The target was the phage tail assembly protein of Pseudomonas alcaligenes.

Target sequence: MSDAAGKAIVSLGGKDYIVRELSVAQLRSMMDSRAEYELLRHELFADLYLTDLPSFVNADLADIEALLPSQIEVLIAKVKEMNPHFFQLLARLKGMAAPVQ

Starting minibinder sequence: SEAEKKLKRIFEEGRKKARELFEQEGHREAQMKLVEYMREYAEEEGLDSMIMNALFNIVAKQVLKERKREKEAAEAQ

Predicted complex (target, then binder):
């Protein structure tokens, strides 16, 4: 219910965005929502779907889609900076998932 | 570790199921059924839902990319 502290401000195109660290409960909720998306259709950037960003940033999807790809990359970099343990977990799982051919 | 061995086994079974589902269903329906399969399997193994969803995402992406490469290879011949 209470969110963990941890916020950073990113200025893009003359507007400030708040990028936050998610609690474990918030990460779980975000990941539960992913199960309902078509994976290839929504994955524009490594490790994140565009639809994940509103969980981390105080912007809705329409606002994010109006940004340039290079600006979205800046947001993603800050998201990874603020949430390092989550992305480390994903990398570990990907390593364990290597196909055997 | 024992946990890592369990995760690798779930991943392998998940890939087999995903291949079956994507052969039989449209992508949306296959993804939904795969989620149900992996959720049930993960509950039996005692996995956190965040881990299950990460495995689901990895499995689905790998199988879809595999299928795309196979289709492209077949068309090249």
């Amino acid at each position: 219910m209470s969110d963990a502290a941890g916020k950073a401000i990113v200025s893009l195109g003359g507007k400030d965005y708040i990028v936050r660290e998610l609690s474990v409960a918030q990460l779980r909720s975000m990941m539960d929502s992913r199960a309902e998306y078509e994976l290839l259709r929504h994955e524009l950037f490594a490790d994140l779907y565009l639809t994940d960003l509103p969980s981390f940033v105080n912007a809705d999807l329409a606002d994010i889609e109006a940004l340039l790809p290079s600006q979205i990359e800046v947001l993603i970099a800050k998201v990874k900076e603020m949430n390092p343990h989550f992305f480390q977990l994903l990398a570990r799982l990907k390593g364990m998932a290597a196909p055997v051919q | 570790s024992e946990a890592e061995k369990k995760l690798k086994r779930i991943f392998e079974e998940g890939r087999k199921k995903a291949r079956e589902l994507f052969e039989q269903e449209g992508h949306r329906e296959a993804q939904m059924k795969l989620v149900e399969y992996m959720r049930e399997y993960a509950e039996e193994e005692g996995l956190d839902s965040m881990i299950m969803n990460a495995l689901f995402n990895i499995v689905a992406k790998q199988v879809l990319k595999e299928r795309k490469r196979e289709k492209e290879a077949a068309e090249a011949q």

No binding measurements enter this account; every structure and effect was predicted.

Met50→Ile/Ala54→Leu altered the binder's third helix, where Met50 lay against target Leu27 and Phe86, and Ala54 only grazed target Met31, Leu90 and Leu93. Next to the starting design, this mutant was predicted to bind better, and it became the parent, the best design so far and the basis for further mutations. Ile50 met target Leu27 and Arg28, while Leu54 nestled among target Met31, Phe86, Leu89 and Leu93. Filling that hydrophobic hollow probably helped, though neither mutation was tested alone.

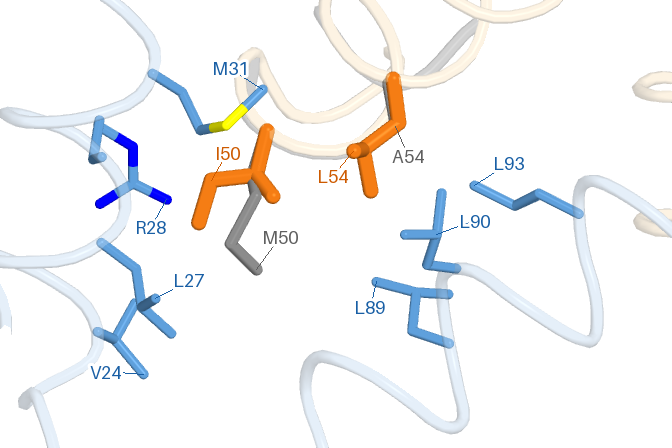
Met50→Ile/Ala54→Leu near target Leu27, Arg28, Met31, Leu89 and Leu93, with old side chains in gray, new ones in orange and target residues in blue. Dashes in these pictures mark polar contacts in a single prediction; the text follows the consensus of the predictions, so the two can differ.

Ala3→Tyr replaced a first-helix residue that had no lasting contact with the target. Grafting it onto the parent improved the predicted grip, and it was kept. Tyr3 also stayed clear of the target, so the contacts did not explain the gain.

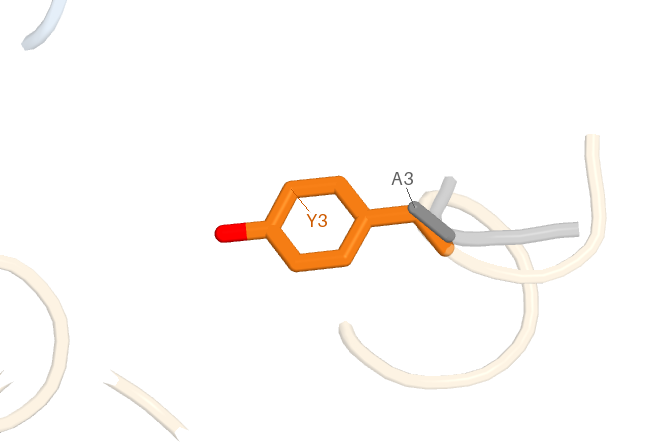
Ala3→Tyr, with no target residue near enough to draw.

Val35→Ala/Asn53→Lys/Asn57→Asp spanned the second and third helices. Val35 had rested on target Ala35, Asn53 had touched target Met31 and hydrogen-bonded to Asp32, and Asn57 had only brushed the target. The mutant's computed affinity was higher than the parent's, and all three mutations were carried forward. Lys53 formed a salt bridge with target Glu36, Asp57 hydrogen-bonded to target Tyr49, and the binder's Ala35 and Phe56 settled against Glu36. Binder Arg28 and Gln31 also reached target Tyr37. Together, the changes seemed to suit the target's acidic loop better.

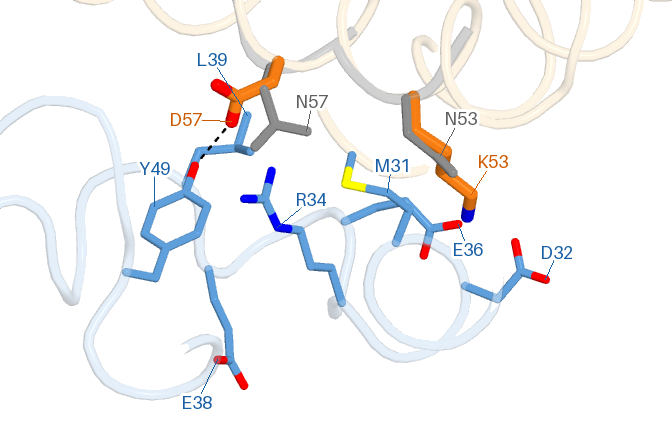
Asn53→Lys and Asn57→Asp near target Met31, Asp32, Glu36 and Tyr49.

Asp57→Met/Gln62→Val exchanged two polar third-helix residues, one bonded to target Tyr49 and the other skimming target Ala97 and Ala98. The expectation from modelling was weaker binding, and the parent stood. Met57 leaned on target Leu90, Val62 found no partner, and the first helix lost contacts with target Leu93 and Met96. A new hydrophobic contact apparently did not repay these losses and that of the Tyr49 bond.

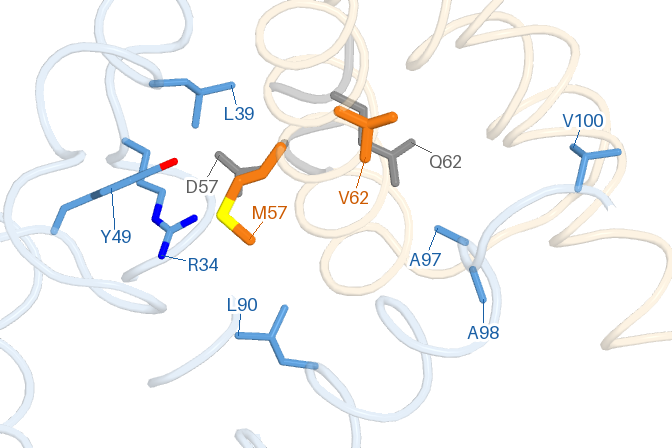
Asp57→Met/Gln62→Val near target Tyr49, Leu90, Ala97 and Ala98.

Gln31→His/Asp57→Gln changed a second-helix residue lying on target Tyr37 and Leu39, along with the aspartate bonded to target Tyr49. Introducing the pair sharply decreased predicted affinity, and it was dropped. His31 kept only Tyr37. Gln57 lay against Tyr49 and hydrogen-bonded to target Arg34 and the Asp47 backbone, but binder Lys53 lost its salt bridge, and Ser49 and Ile50 each lost a contact. The longer side chain may have found its new partners at the expense of the surrounding fit.

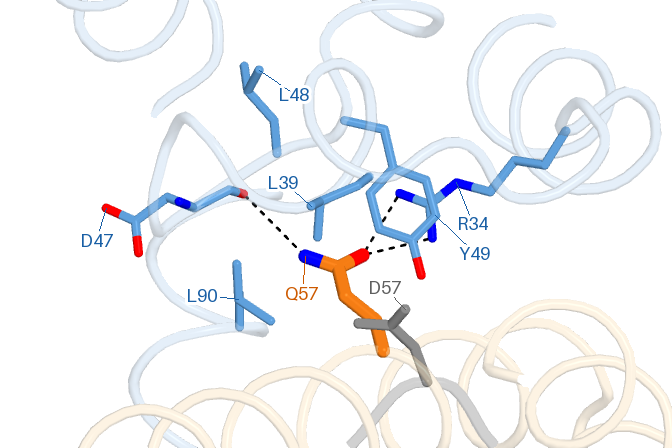
Asp57→Gln near target Arg34, Asp47 and Tyr49.

Asp48→Gly/Ile51→Ala trimmed the loop residue that formed a salt bridge with target Arg28 and a third-helix residue resting on target Leu89. Compared with the parent, the mutant was predicted to bind far worse and was set aside. Gly48 made no contact, Ala51 scarcely reached target Leu89 and Leu93, and contacts with target Glu36 and Tyr37 disappeared. Losing both a charge pair and hydrophobic bulk probably unsettled this end of the helix.

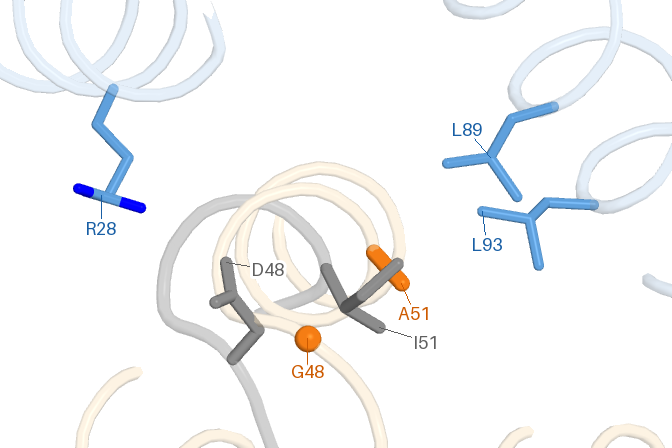
Asp48→Gly/Ile51→Ala near target Arg28, Leu89 and Leu93.

Ser49→Gly/Lys53→Leu involved two third-helix residues: Ser49 hydrogen-bonded to target Arg28, and Lys53 touched target Met31 and paired with Glu36. Grafting these onto the parent greatly loosened the modelled grip, so neither was kept. Gly49 touched nothing, and Leu53 lay across target Arg28, Met31 and Asp32. Binder Asp57 gained a salt bridge to target Arg34, but contacts with Glu36 and Tyr37 were lost, and binder Lys61 sat near the like-charged target Lys94. Leucine's inability to pair with Glu36 plausibly contributed, as might glycine's poor helix propensity.

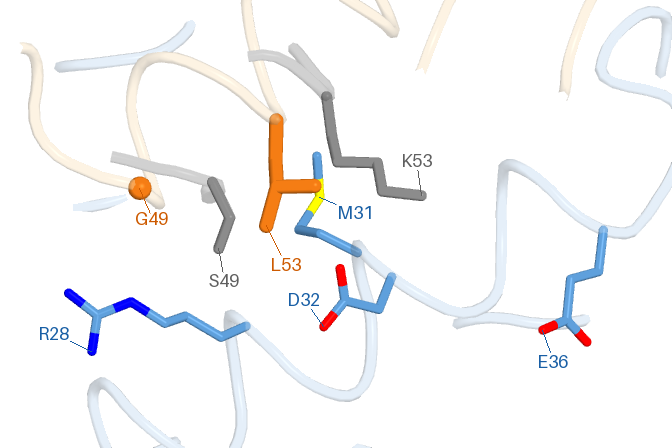
Ser49→Gly/Lys53→Leu near target Arg28, Met31, Asp32 and Glu36.

Leu54→Tyr/Ile58→Met altered the middle of the third helix, where Leu54 sat among target Met31, Phe86, Leu89 and Leu93, and Ile58 met target Leu93 and Lys94. Predicted affinity appeared far lower, and the parent remained. The mutant could not be placed reliably on the target, leaving no contacts to interpret. A bulky, hydroxyl-bearing ring may not have fitted the hollow, although Met58 could share the blame.

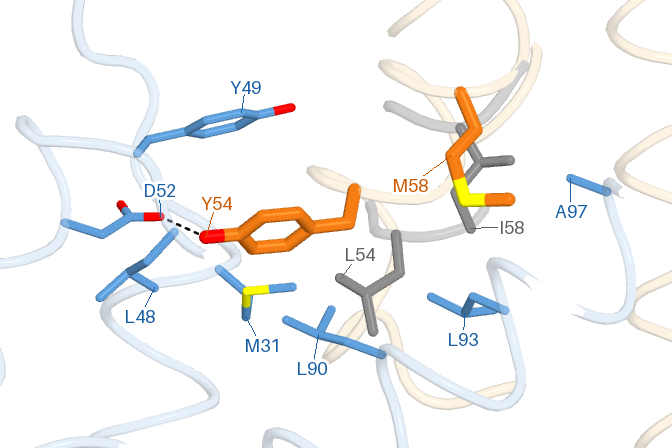
Leu54→Tyr/Ile58→Met near target Met31, Tyr49, Leu90 and Leu93.

Ile58→Arg changed only the residue lying against target Leu93 and Lys94. The prediction was for much weaker binding, and the mutation was discarded. Again no trustworthy binding arrangement emerged. Arginine would put a long, positive side chain against a leucine and beside a lysine, which suggested that this site needed a compact hydrophobic residue.

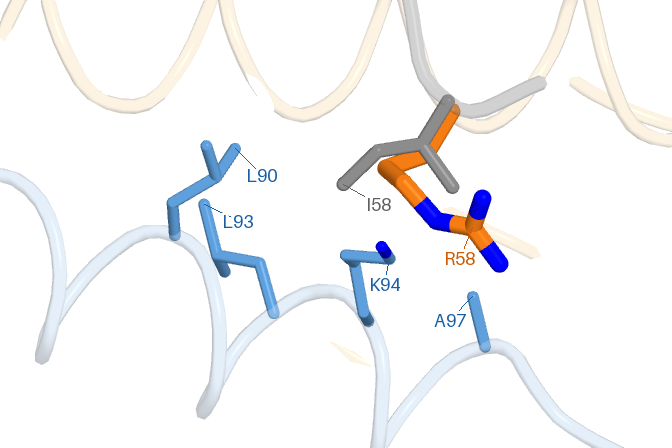
Ile58→Arg near target Leu90, Leu93, Lys94 and Ala97.

Glu4→Asp/Phe11→Ile modified the first helix, where Glu4 touched target Met96 and Phe11 covered target Leu93, Met96 and Ala97. Introducing the pair increased predicted affinity, and this mutant became the parent. Asp4 kept Met96 and added a salt bridge to target Arg92, while Ile11 held Met96 and Ala97 but gave up Leu93. The new charge pair, a closer fit of the smaller side chain, or both could have been responsible.

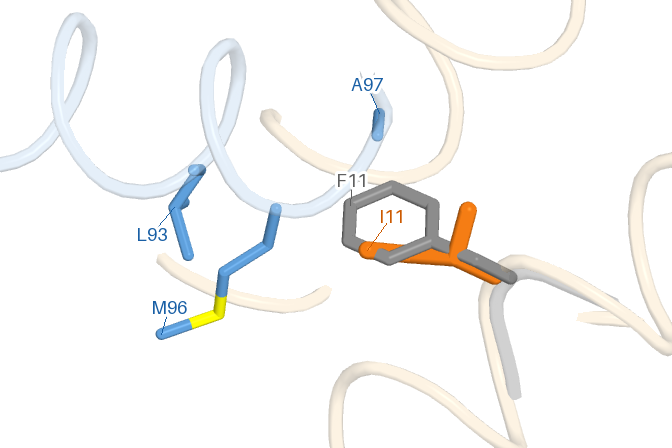
Phe11→Ile near target Leu93, Met96 and Ala97.

Phe56→Ala/Lys65→Phe replaced two third-helix residues. Phe56 had lain on target Glu36 and Leu39, and Lys65 had touched target Leu40 and formed a salt bridge with Glu43. Beside the parent, the mutant was modelled as binding far worse and went no further. Neither new residue held a contact, and binder Gln31 lost a hydrogen bond to the target backbone. Removing both packing and a charge pair likely weakened the hold on this stretch of the target.

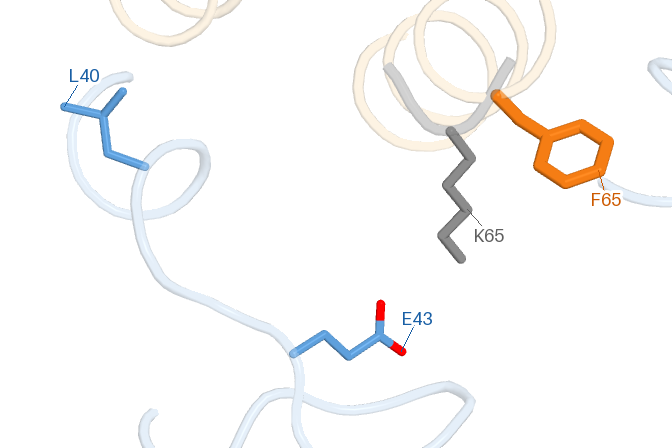
Lys65→Phe near target Leu40 and Glu43.

Ile50→Ala/Lys65→Met changed both ends of the third-helix contact face, with Ile50 on target Leu27 and Arg28, and Lys65 on target Leu40 and Glu43. Grafting them onto the parent loosened the computed grip considerably, and they were dropped. Ala50 touched target Arg28 and Met31 but no longer Leu27; Met65 kept Leu40 without the salt bridge. Both replacements of Lys65 had removed its charge, hinting that it mattered, though each came with a loss of bulk elsewhere.

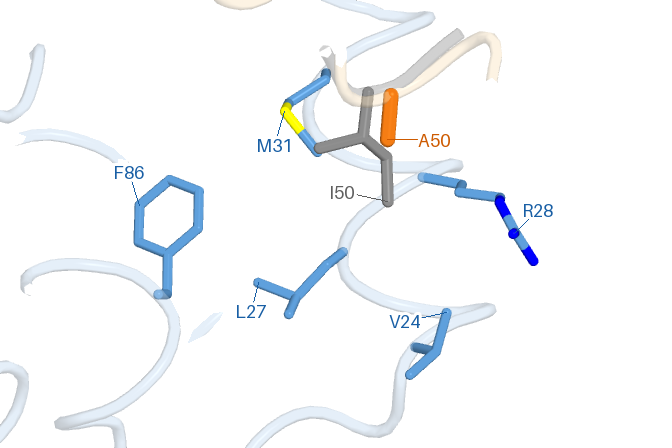
Ile50→Ala near target Leu27, Arg28, Met31 and Phe86.

Gln62→Glu altered a third-helix side chain that, in this parent, hydrogen-bonded to the backbone of target Ala97. Predicted affinity seemed about the same, and the parent was retained. Glu62, unable to donate a hydrogen bond when charged, only grazed Ala97. That bond was probably worth little, which also made Asp57→Met the likelier cause of the earlier decline with Asp57→Met/Gln62→Val.

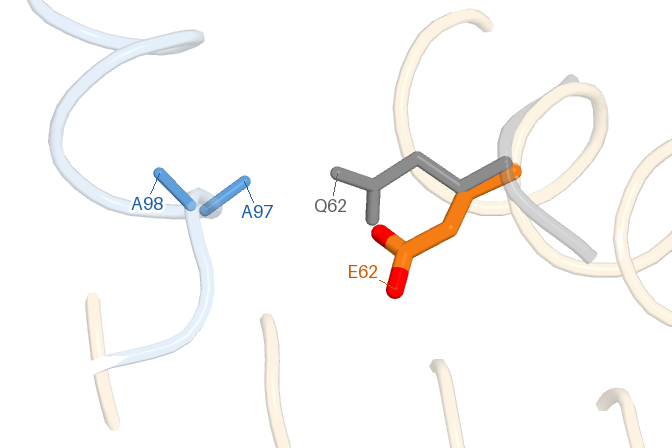
Gln62→Glu near target Ala97 and Ala98.

Ile11→Val/Met32→Lys/Asp48→Glu affected three regions: Ile11 rested on target Met96 and Ala97, second-helix Met32 on target Tyr37, and loop residue Asp48 paired with target Arg28. Binding was expected to weaken greatly, and none was carried forward. Val11 kept only Ala97, while Lys32 and Glu48 had no stable partners. Binder Arg28 and Gln31 also left Tyr37. The cost could not be apportioned, but glutamate's failure to keep the salt bridge suggested that length mattered at 48 as well as charge.

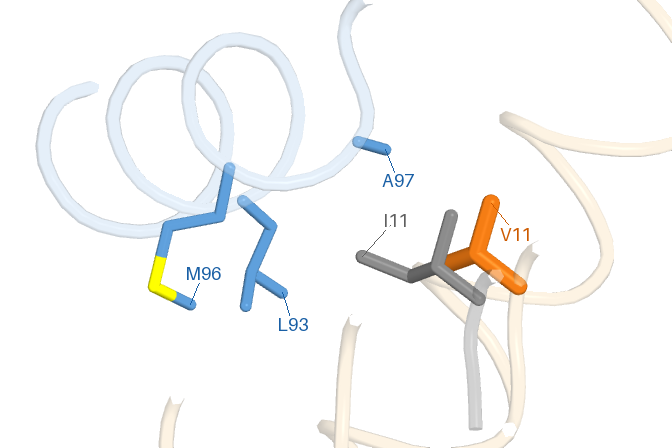
Ile11→Val near target Leu93, Met96 and Ala97.

Gln31→Ser shortened a second-helix residue that lay on target Tyr37 and hydrogen-bonded to the backbone of Glu38 and Leu39. Introducing it left predicted affinity essentially unchanged, and the parent stayed. Ser31 barely reached the target, but binder His27 and Ala60 picked up target Leu40 and Leu39, respectively, perhaps compensating. Gln31 thus looked dispensable, although this did not show that the bulkier histidine tried earlier was harmless.

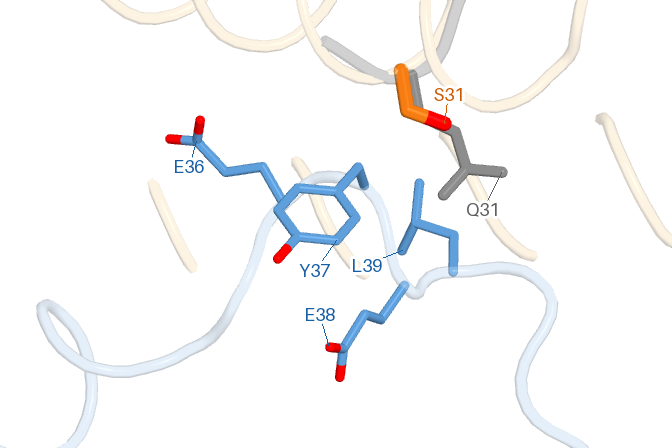
Gln31→Ser near target Glu36, Tyr37, Glu38 and Leu39.

Lys53→His replaced the third-helix lysine that lay along target Met31 and Asp32 and paired with Glu36. Relative to the parent, the mutant was predicted to bind worse and was not kept. His53 retained Met31 and hydrogen-bonded to Asp32, much as the original asparagine had, but made no salt bridge. This single mutation gave the clearest evidence that a long, positive side chain reaching Glu36 was useful.

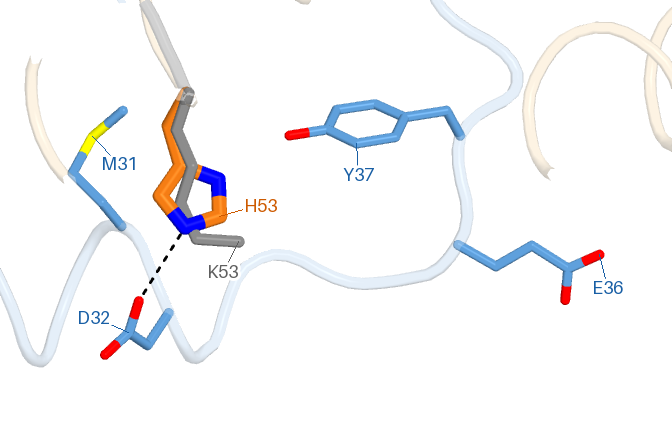
Lys53→His near target Met31, Asp32, Glu36 and Tyr37.

Ile11→Met/Lys53→Leu combined changes to the first-helix contact with target Met96 and Ala97 and to the lysine paired with target Glu36. Grafting both onto the parent markedly loosened the predicted grip, and they were rejected. Met11 kept the same partners, though binder Arg15 lost its bond to the Ala97 backbone. As before, Leu53 lay on target Arg28, Met31 and Asp32, while the Glu36 salt bridge and Tyr37 contacts vanished. The repeated pattern pointed toward Leu53 without clearing Met11.

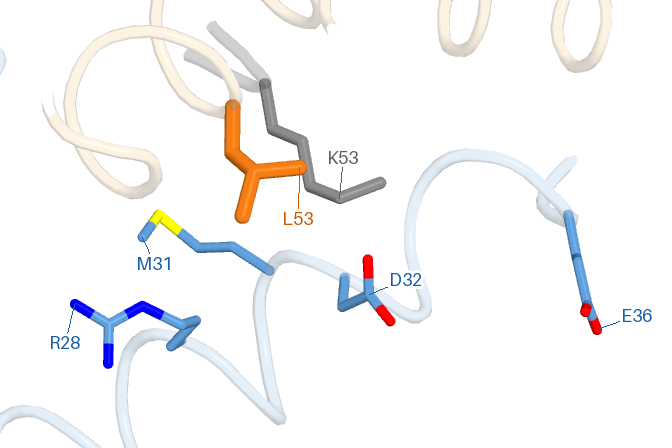
Lys53→Leu near target Arg28, Met31, Asp32 and Glu36.

His27→Glu changed a second-helix residue with no persistent target contact. The mutant's computed affinity came out higher than the parent's, and it was kept. Glu27 made no steady contact either, so the interface offered no explanation; an effect on the binder's own helix was one possibility.

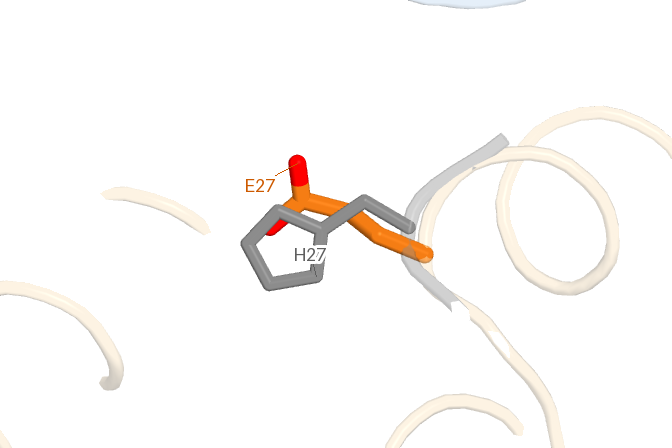
His27→Glu, with no target residue close enough to show.

That mutant was the best design overall, carrying Ala3→Tyr/Glu4→Asp/Phe11→Ile/His27→Glu/Val35→Ala/Met50→Ile/Asn53→Lys/Ala54→Leu/Asn57→Asp. It was predicted to bind far better than the starting design, with a confidently modelled interface.

Final sequence: SEYDKKLKRIIEEGRKKARELFEQEGEREAQMKLAEYMREYAEEEGLDSIIMKLLFDIVAKQVLKERKREKEAAEAQ

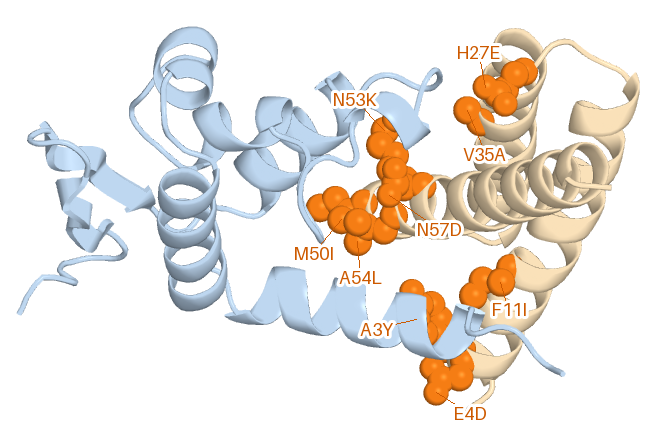
The final complex, with the target in pale blue, the binder in pale orange and side chains that differ from the start as orange spheres.

The predictions favored a hydrophobic ridge on the binder's third helix, formed by Ile50, Ile51, Leu54 and Ile58, set against target Leu27, Met31, Phe86, Leu89 and Leu93. Binder Ile11 extended that surface to target Met96 and Ala97, while Met32 covered target Tyr37 and Phe56 met target Leu39. Around this core they favored matched polar partners: binder Lys53 for target Glu36, Lys61 and Lys65 for target Glu43, Asp48 and Ser49 for target Arg28, Asp4 for target Arg92, and Asp57 for target Tyr49. Gln31 and Gln62 each tolerated a replacement, and Tyr3 and Glu27 helped without steady target contacts.

The predictions most directly disfavored arginine at binder position 58 and histidine in place of Lys53. With less certainty, because the mutations came in combination, they also argued against shrinking the hydrophobic contacts, putting tyrosine at 54, lengthening Asp48 or Asp57, and trading Lys53 or Lys65 for hydrophobic residues.